Biochemist: What are the two sequences?

Structural biologist: The target is a DUF4168 domain-containing protein from Hymenobacteraceae, possibly just one domain of it: MMNTLLKNLLICAGLLLTLAAQGQDLKNNPRLQERLLQVKLREIQKTLMLSDDKMKALTPIYKRYDNEITTIHKNRQVKGQGTNINNLTSEEADKLVVQQLDNAVKMSTVRKNYYSEFKTVLTPQQVMAMFRAEAQIRRRVMMEMRRRLENRTK

The starting binder is a nanobody, numbered sequentially along its chain: QVKLEESGGGLVQAGRSLRLSCAASEHTYPIISMGWFRQAPGKERESVAVIMGSDGIISYADSVKGRFTISRDNAKKTLYLQMNSLKPEDTAVYYCAALVDRDTLELSWGQGTQVTVSS

Computed backbone of the complex, before any changes:
């Protein structure tokens, strides 16, 4: 568990550095943002084994939810982008810890606000499973972004 | 590639029970989710019961709640469906499905086992 989390963090840090250098235009690409959303939706449907009808009903709700979650993540990544943990001063580490805690509160607030909407389509058990799958969803999105950057540089 | 083999189907009278088994083999990745689906003649395949994600969160179709119980034996890599108080409406081919933790998001399906409930 711990070694897996560290490996995932190091891989994500390396990917983020590459994406920052090459991906500025990709972040503003509406077609890429739509593609990443479709990757997330496919992961949710498969993990929860939802029917196409349920996914059709879920999609507009999830799209709005995902936009709010993504905005929170983008703000954190821009401020902490490229920072090596072992090179941080105590003052820099303090700012990042406070920022991470603020973002966690924002994330929980968004999830709480959307829970009633998700329940119009999903059972509470399905919503719980969707929220718990978010780490897997993030990993899938990072792989898709890596694949697209590799294809552009070839 | 995970292989799924269902067993335990058959013909039973209404009100009786059956237990379906699904053996999972030939996979190198952890299984994320497993579930039972069914398809009656002329109908679309529908979810019956699913164990979702690494936390094993279970969801049942409304039509089977209280009568069916899904469970998993991780040591034997086997999924079960205990079907009690069977009704003629439960008549269908029952399929096992699994999602493994790898880059491709493909469900694997078993061949199906017939359950027929006579009145």
């Amino acid at each position: 568990m711990m070694n897996t989390l560290l490996k995932n963090l190091l891989i994500c840090a390396g990917l983020l550095l590459t994406l920052a250098a090459q991906g500025q235009d990709l972040k503003n690409n509406p077609r890429l943002q739509e593609r990443l959303l479709q990757v997330k939706l496919r992961e949710i449907q498969k993990t929860l084994m939802l029917s196409d009808d349920k996914m059709k009903a879920l999609t507009p709700i999830y799209k709005r939810y995902d936009n709010e979650i993504t905005t929170i993540h983008k703000n954190r990544q821009v401020k902490g982008q490229g920072t090596n943990i072992n090179n941080l001063t105590s003052e820099e580490a303090d700012k990042l810890v406070v920022q991470q805690l603020d973002n966690a509160v924002k994330m929980s607030t968004v999830r709480k606000n959307y829970y009633s909407e998700f329940k119009t389509v999903l059972t509470p058990q399905q919503v719980m499973a969707m929220f718990r799958a978010e780490a897997q969803i993030r990993r899938r999105v990072m792989m898709e972004m890596r694949r697209r950057l590799e294809n552009r540089t070839k | 590639q995970v292989k799924l083999e269902e067993s335990g189907g058959g013909l039973v009278q209404a009100g009786r029970s059956l237990r379906l088994s699904c053996a999972a083999s030939e996979h190198t990745y952890p299984i994320i989710s497993m579930g039972w689906f069914r398809q009656a003649p002329g109908k679309e395949r529908e979810s019956v019961a699913v164990i979702m994600g690494s936390d094993g969160i279970i969801s049942y179709a409304d039509s089977v709640k209280g009568r069916f119980t899904i469970s998993r034996d991780n040591a034997k890599k086997t999924l079960y469906l205990q079907m009690n108080s069977l009704k003629p409406e439960d008549t269908a081919v029952y399929y096992c499905a699994a999602l493994v933790d790898r880059d491709t998001l493909e469900l694997s399906w078993g061949q199906g086992t017939q359950v027929t409930v006579s009145s």

Biochemist: Where does it sit?

Structural biologist: On a mostly helical surface that includes target residues R42 to M49 and T123 to R140. The binder's CDR2 lies against the later stretch, while CDR3 reaches both. Every structure and outcome here is computed rather than measured. Each variant is compared with the best design so far, the parent.

Biochemist: Is predicted binding enhanced by the M52G/V100L/L107I variant?

Structural biologist: No, greatly diminished, and the model cannot place it reliably. In the parent, CDR2's M52 packs against target L48, Q126 and A129, while in CDR3, L107 meets target K46 and M49 and V100 has no steady partner. Glycine plausibly leaves a cavity, but the swaps can't be separated.

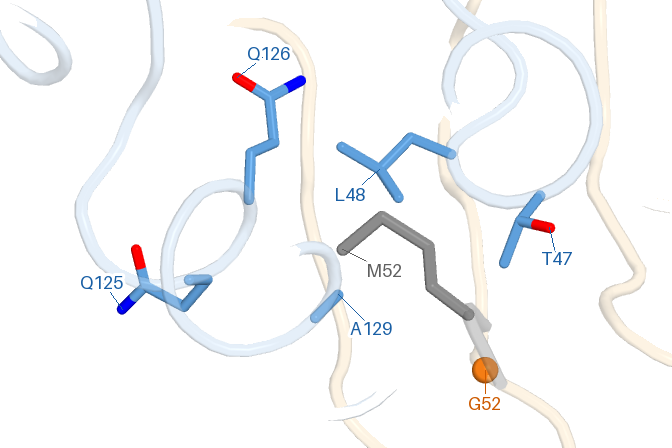
M52G laid onto the parent's pose, with the old side chain gray, the new residue orange, and target T47, L48, Q125, Q126 and A129 blue. Each close-up shows one of several predicted models, with close polar atoms joined by dashes; a bond that most other predictions lack is treated as absent in the text.

Biochemist: Does L99V impair predicted binding?

Structural biologist: No, it improves it, and becomes the parent. Leucine at this CDR3 position packs against target K46; valine reaches M49 as well, and binder L105 also settles against K46. The shorter, branched side chain probably fits more snugly.

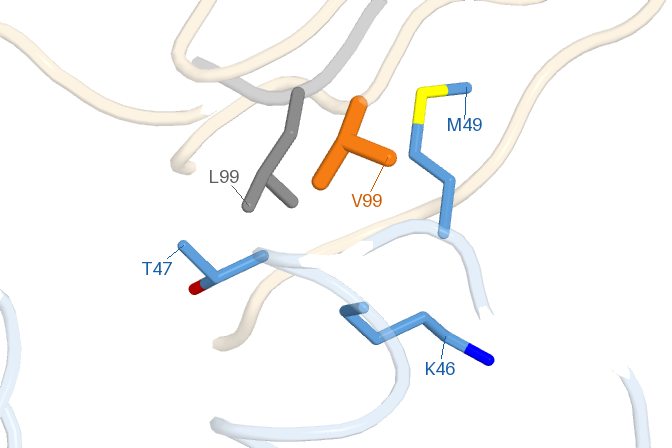
L99V beside target K46, T47 and M49.

Biochemist: Is binding expected to be better after S33Y/M34I/D101E, or not?

Structural biologist: Not. It's far worse, with no dependable pose. In the parent's CDR1, S33 hydrogen-bonds to the backbone of target T47 and packs against M49, which M34 only grazes. CDR3's D101 forms a salt bridge with target R140. Tyrosine may be too big for serine's place, though this variant alone can't show that.

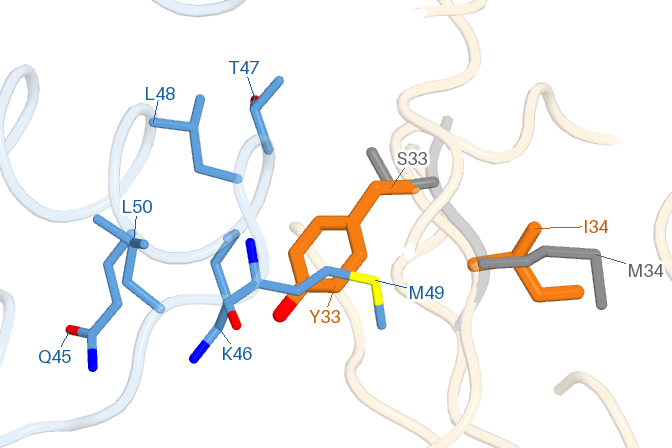
S33Y/M34I laid onto the parent's pose, near target Q45 to L50.

Biochemist: Does the D55W variant enhance modelled binding?

Structural biologist: Yes, and it is the new parent. The CDR2 aspartate makes a salt bridge with target R132. Tryptophan gives that up but still packs against R132 and adds T47 and A133. A broad ring bridging both stretches of the site seems worth more than the charge pair.

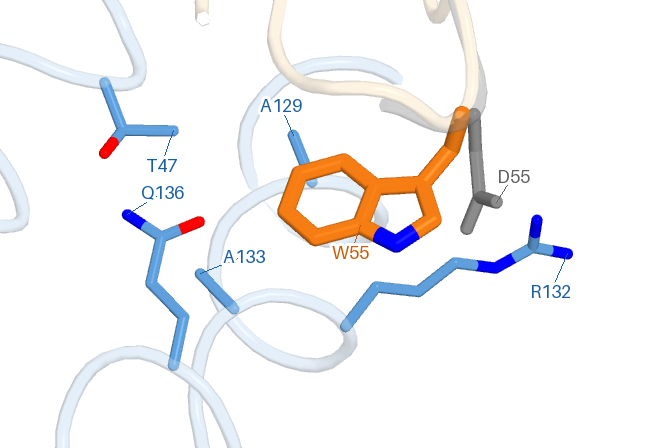
D55W with target T47, A129, R132, A133 and Q136.

Biochemist: Is G35R predicted to impair binding?

Structural biologist: Yes, severely, and no trustworthy complex emerges. CDR1's G35 just brushes target M49. There is probably no room for a long, charged side chain beside that methionine.

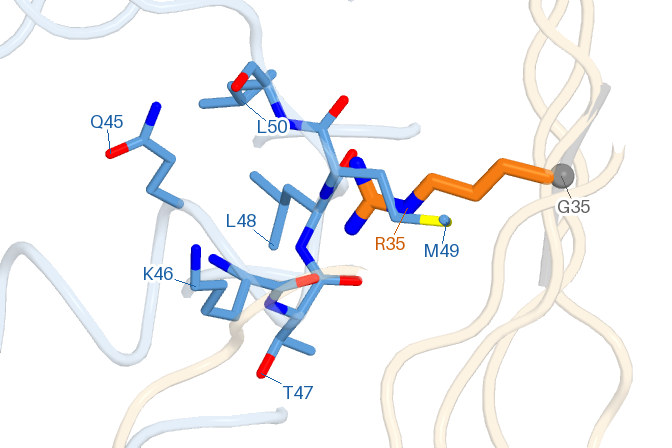
G35R laid onto the parent's pose, near target Q45 to L50.

Biochemist: After A97L, is computed binding better?

Structural biologist: No, it's worse. CDR3's alanine only skims target M49, whereas leucine packs against it, and binder L105 gains a backbone hydrogen bond to target K46. Those gains don't explain the decline, though crowding might.

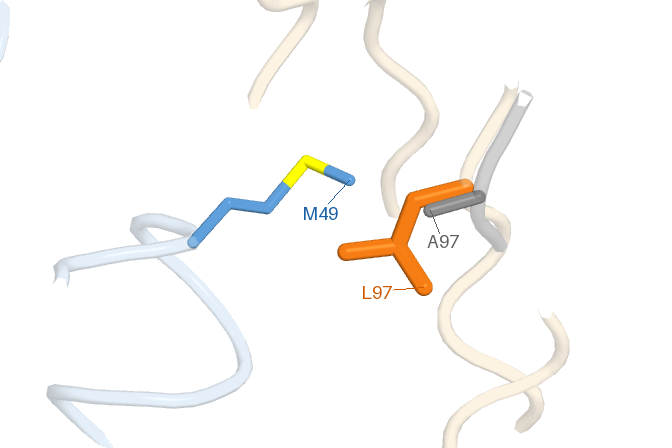
A97L next to target M49.

Biochemist: Is predicted binding enhanced by V100Y/L105Y/L107Q, all in CDR3?

Structural biologist: Yes, enhanced, and all three carry forward. Y105 keeps leucine's packing against target E43 and K46 and adds a backbone hydrogen bond to R42. Position 100 still lacks a steady partner, and 107 still grazes K46 and M49. The binder also loses D101's salt bridge and D103's backbone hydrogen bond to target R140, so those appear dispensable. No single swap can be credited.

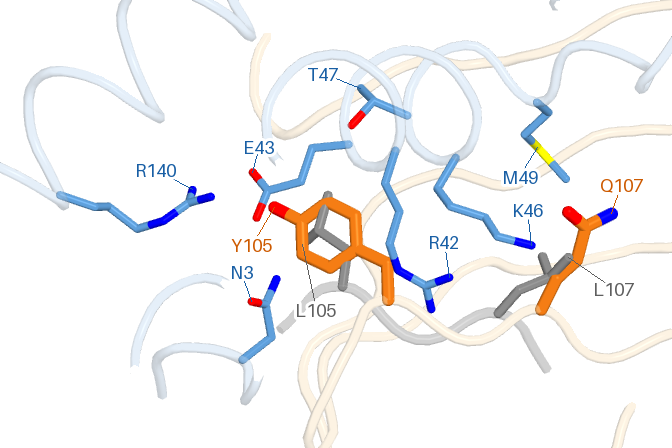
L105Y/L107Q among target N3, R42, E43, K46, T47, M49 and R140.

Biochemist: Does V50M impair binding in the model?

Structural biologist: Yes, binding is impaired. CDR2's valine packs against target M49, but methionine only brushes L48, M49 and Q126. Elsewhere, binder I32 gains target K46, and D103 gains M1 and T4. I infer that these don't make up for the compact valine's fit.

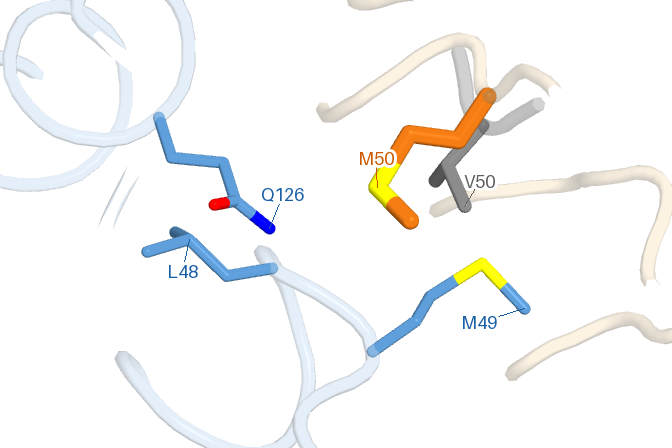
V50M with target L48, M49 and Q126.

Biochemist: Is the prediction better after S33A/I58V/S59H, or not?

Structural biologist: Not. It's much worse, and the binder's position becomes uncertain. Alanine lacks the hydroxyl that S33 can offer the backbone of target T47. In the parent's CDR2, S59 hydrogen-bonds to target T123 and I58 grazes Q125. Both hydrogen bonds are at risk, but the cause isn't isolated.

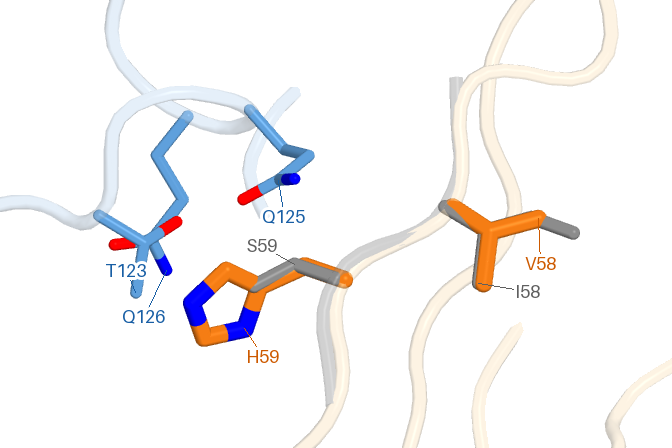
I58V/S59H laid onto the parent's pose, near target T123, Q125 and Q126.

Biochemist: Is binding predicted to be enhanced by W55D/V99L/Y105L?

Structural biologist: No, sharply diminished. These restore starting residues. D55 regains its salt bridge to target R132 but loses T47 and A133, and L99 loses M49. L105 trades its contacts for packing against target L5 and a backbone hydrogen bond to K46, while binder Q107 packs against M49. The decline agrees with the earlier single swaps at 55 and 99.

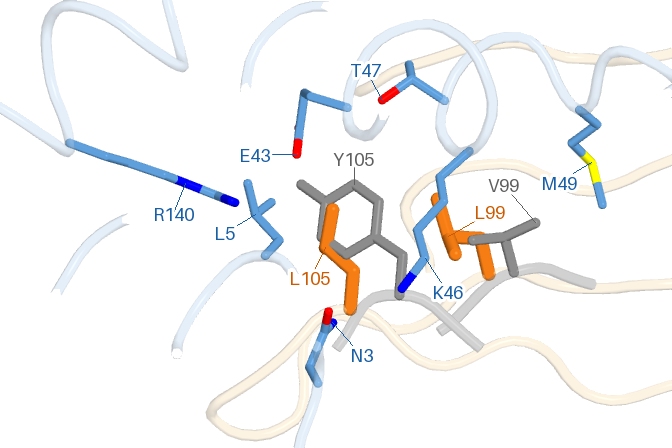
V99L/Y105L with target N3, L5, E43, K46, T47, M49 and R140.

Biochemist: Does P30S/S59N/T104S impair expected binding?

Structural biologist: No, it improves it, giving a new parent. N59 keeps the hydrogen bond to target T123 and adds packing against T123 and Q126. Position 30, in CDR1, has no steady contact either way. In CDR3, T104 packs against target N3 and hydrogen-bonds to R42, whereas serine merely grazes N3. The asparagine's longer reach is a plausible explanation, but it isn't tested alone.

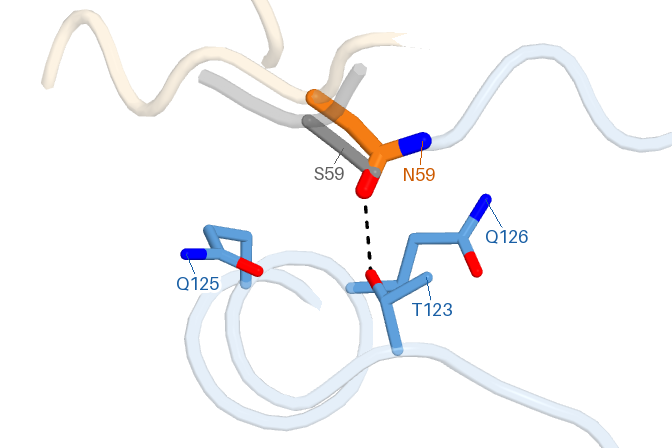
S59N beside target T123, Q125 and Q126.

Biochemist: Is modelled binding better after V99W?

Structural biologist: No, it's worse. Tryptophan keeps target K46 but loses M49, and binder Y105 shifts its packing from target E43 to R42. Leucine also misses M49 here, which suggests that larger side chains fit less well than valine.

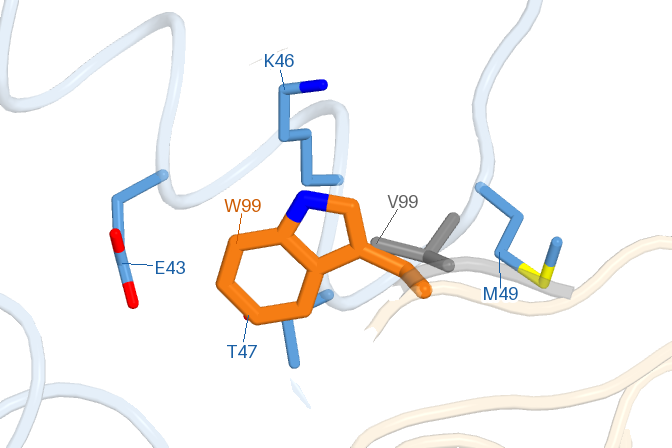
V99W with target E43, K46, T47 and M49.

Biochemist: Does S33Y on its own enhance predicted binding?

Structural biologist: No, it diminishes it greatly, leaving no reliable pose. This swap is therefore sufficient for a large loss. Serine lies close against target M49 and the backbone of T47, where a ring probably cannot fit or preserve the hydrogen bond.

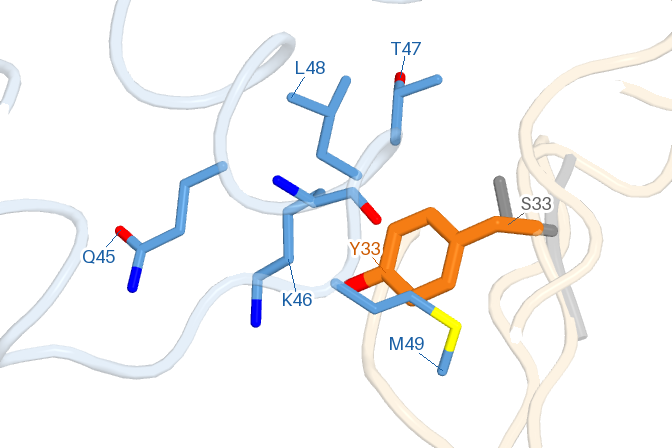
S33Y laid onto the parent's pose, near target Q45 to M49.

Biochemist: Is S33E/I57G/S104K expected to impair binding?

Structural biologist: Yes, heavily, and again the placement is unresolved. Glutamate brings length and charge to S33's spot by target T47 and M49. Glycine removes the CDR2 side chain that packs against target Q125, M128 and A129, and lysine replaces a serine that hardly reaches N3. I suspect the first two, without being able to apportion blame.

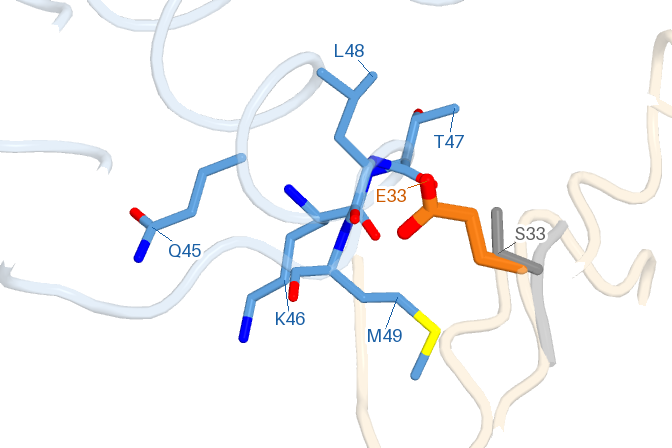
S33E laid onto the parent's pose, near target Q45 to M49.

Biochemist: Is computed binding better after W55D/Y100L/Q107L, or not?

Structural biologist: Not. It's far worse. The parent's W55 covers target T47, R132, A133 and Q136; aspartate holds only R132, with its salt bridge. Binder L100 and S104 gain backbone hydrogen bonds to target K46, and L107 packs against M49, but Y105 loses E43. Losing the tryptophan probably matters, though it is not the only change.

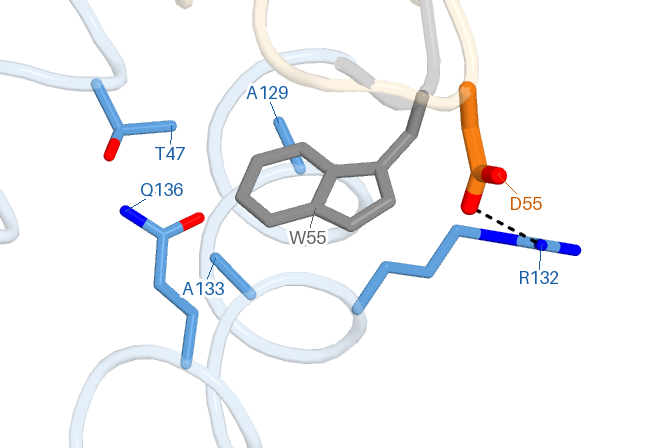
W55D with target T47, A129, R132, A133 and Q136.

Biochemist: Which design comes out best overall?

Structural biologist: The one carrying P30S/D55W/S59N/L99V/V100Y/T104S/L105Y/L107Q. It is predicted to bind far better than the start, with a confidently modelled interface, although binder E44 lies near the like-charged target D53.

Its sequence is: QVKLEESGGGLVQAGRSLRLSCAASEHTYSIISMGWFRQAPGKERESVAVIMGSWGIINYADSVKGRFTISRDNAKKTLYLQMNSLKPEDTAVYYCAAVYDRDSYEQSWGQGTQVTVSS

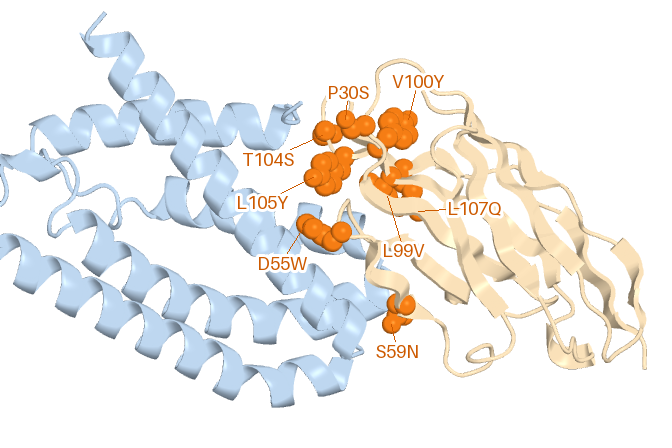
The whole final complex, target pale blue and binder pale orange, with side chains that differ from the start as orange spheres.

Biochemist: So what does this target want from a binder?

Structural biologist: The predictions favor a close fit around target K46, T47 and M49. That means a small hydrogen-bonding serine at binder position 33, compact valines at 50 and 99, and little bulk at 35 and 97, with framework F37 also packing against M49. At 55 they favor a broad aromatic over a salt bridge to target R132.

Hydrophobic M52 and I57 cover the target around Q125 to A129, N59 hydrogen-bonds to T123, and Y105 lies against E43 and K46. The evidence for those is weaker, since they change only alongside other swaps.

Avoid larger side chains around target M49, even when they add contacts, and be wary of cutting binder 52 or 57 down to glycine. Every variant that replaces S33 is predicted to bind far worse.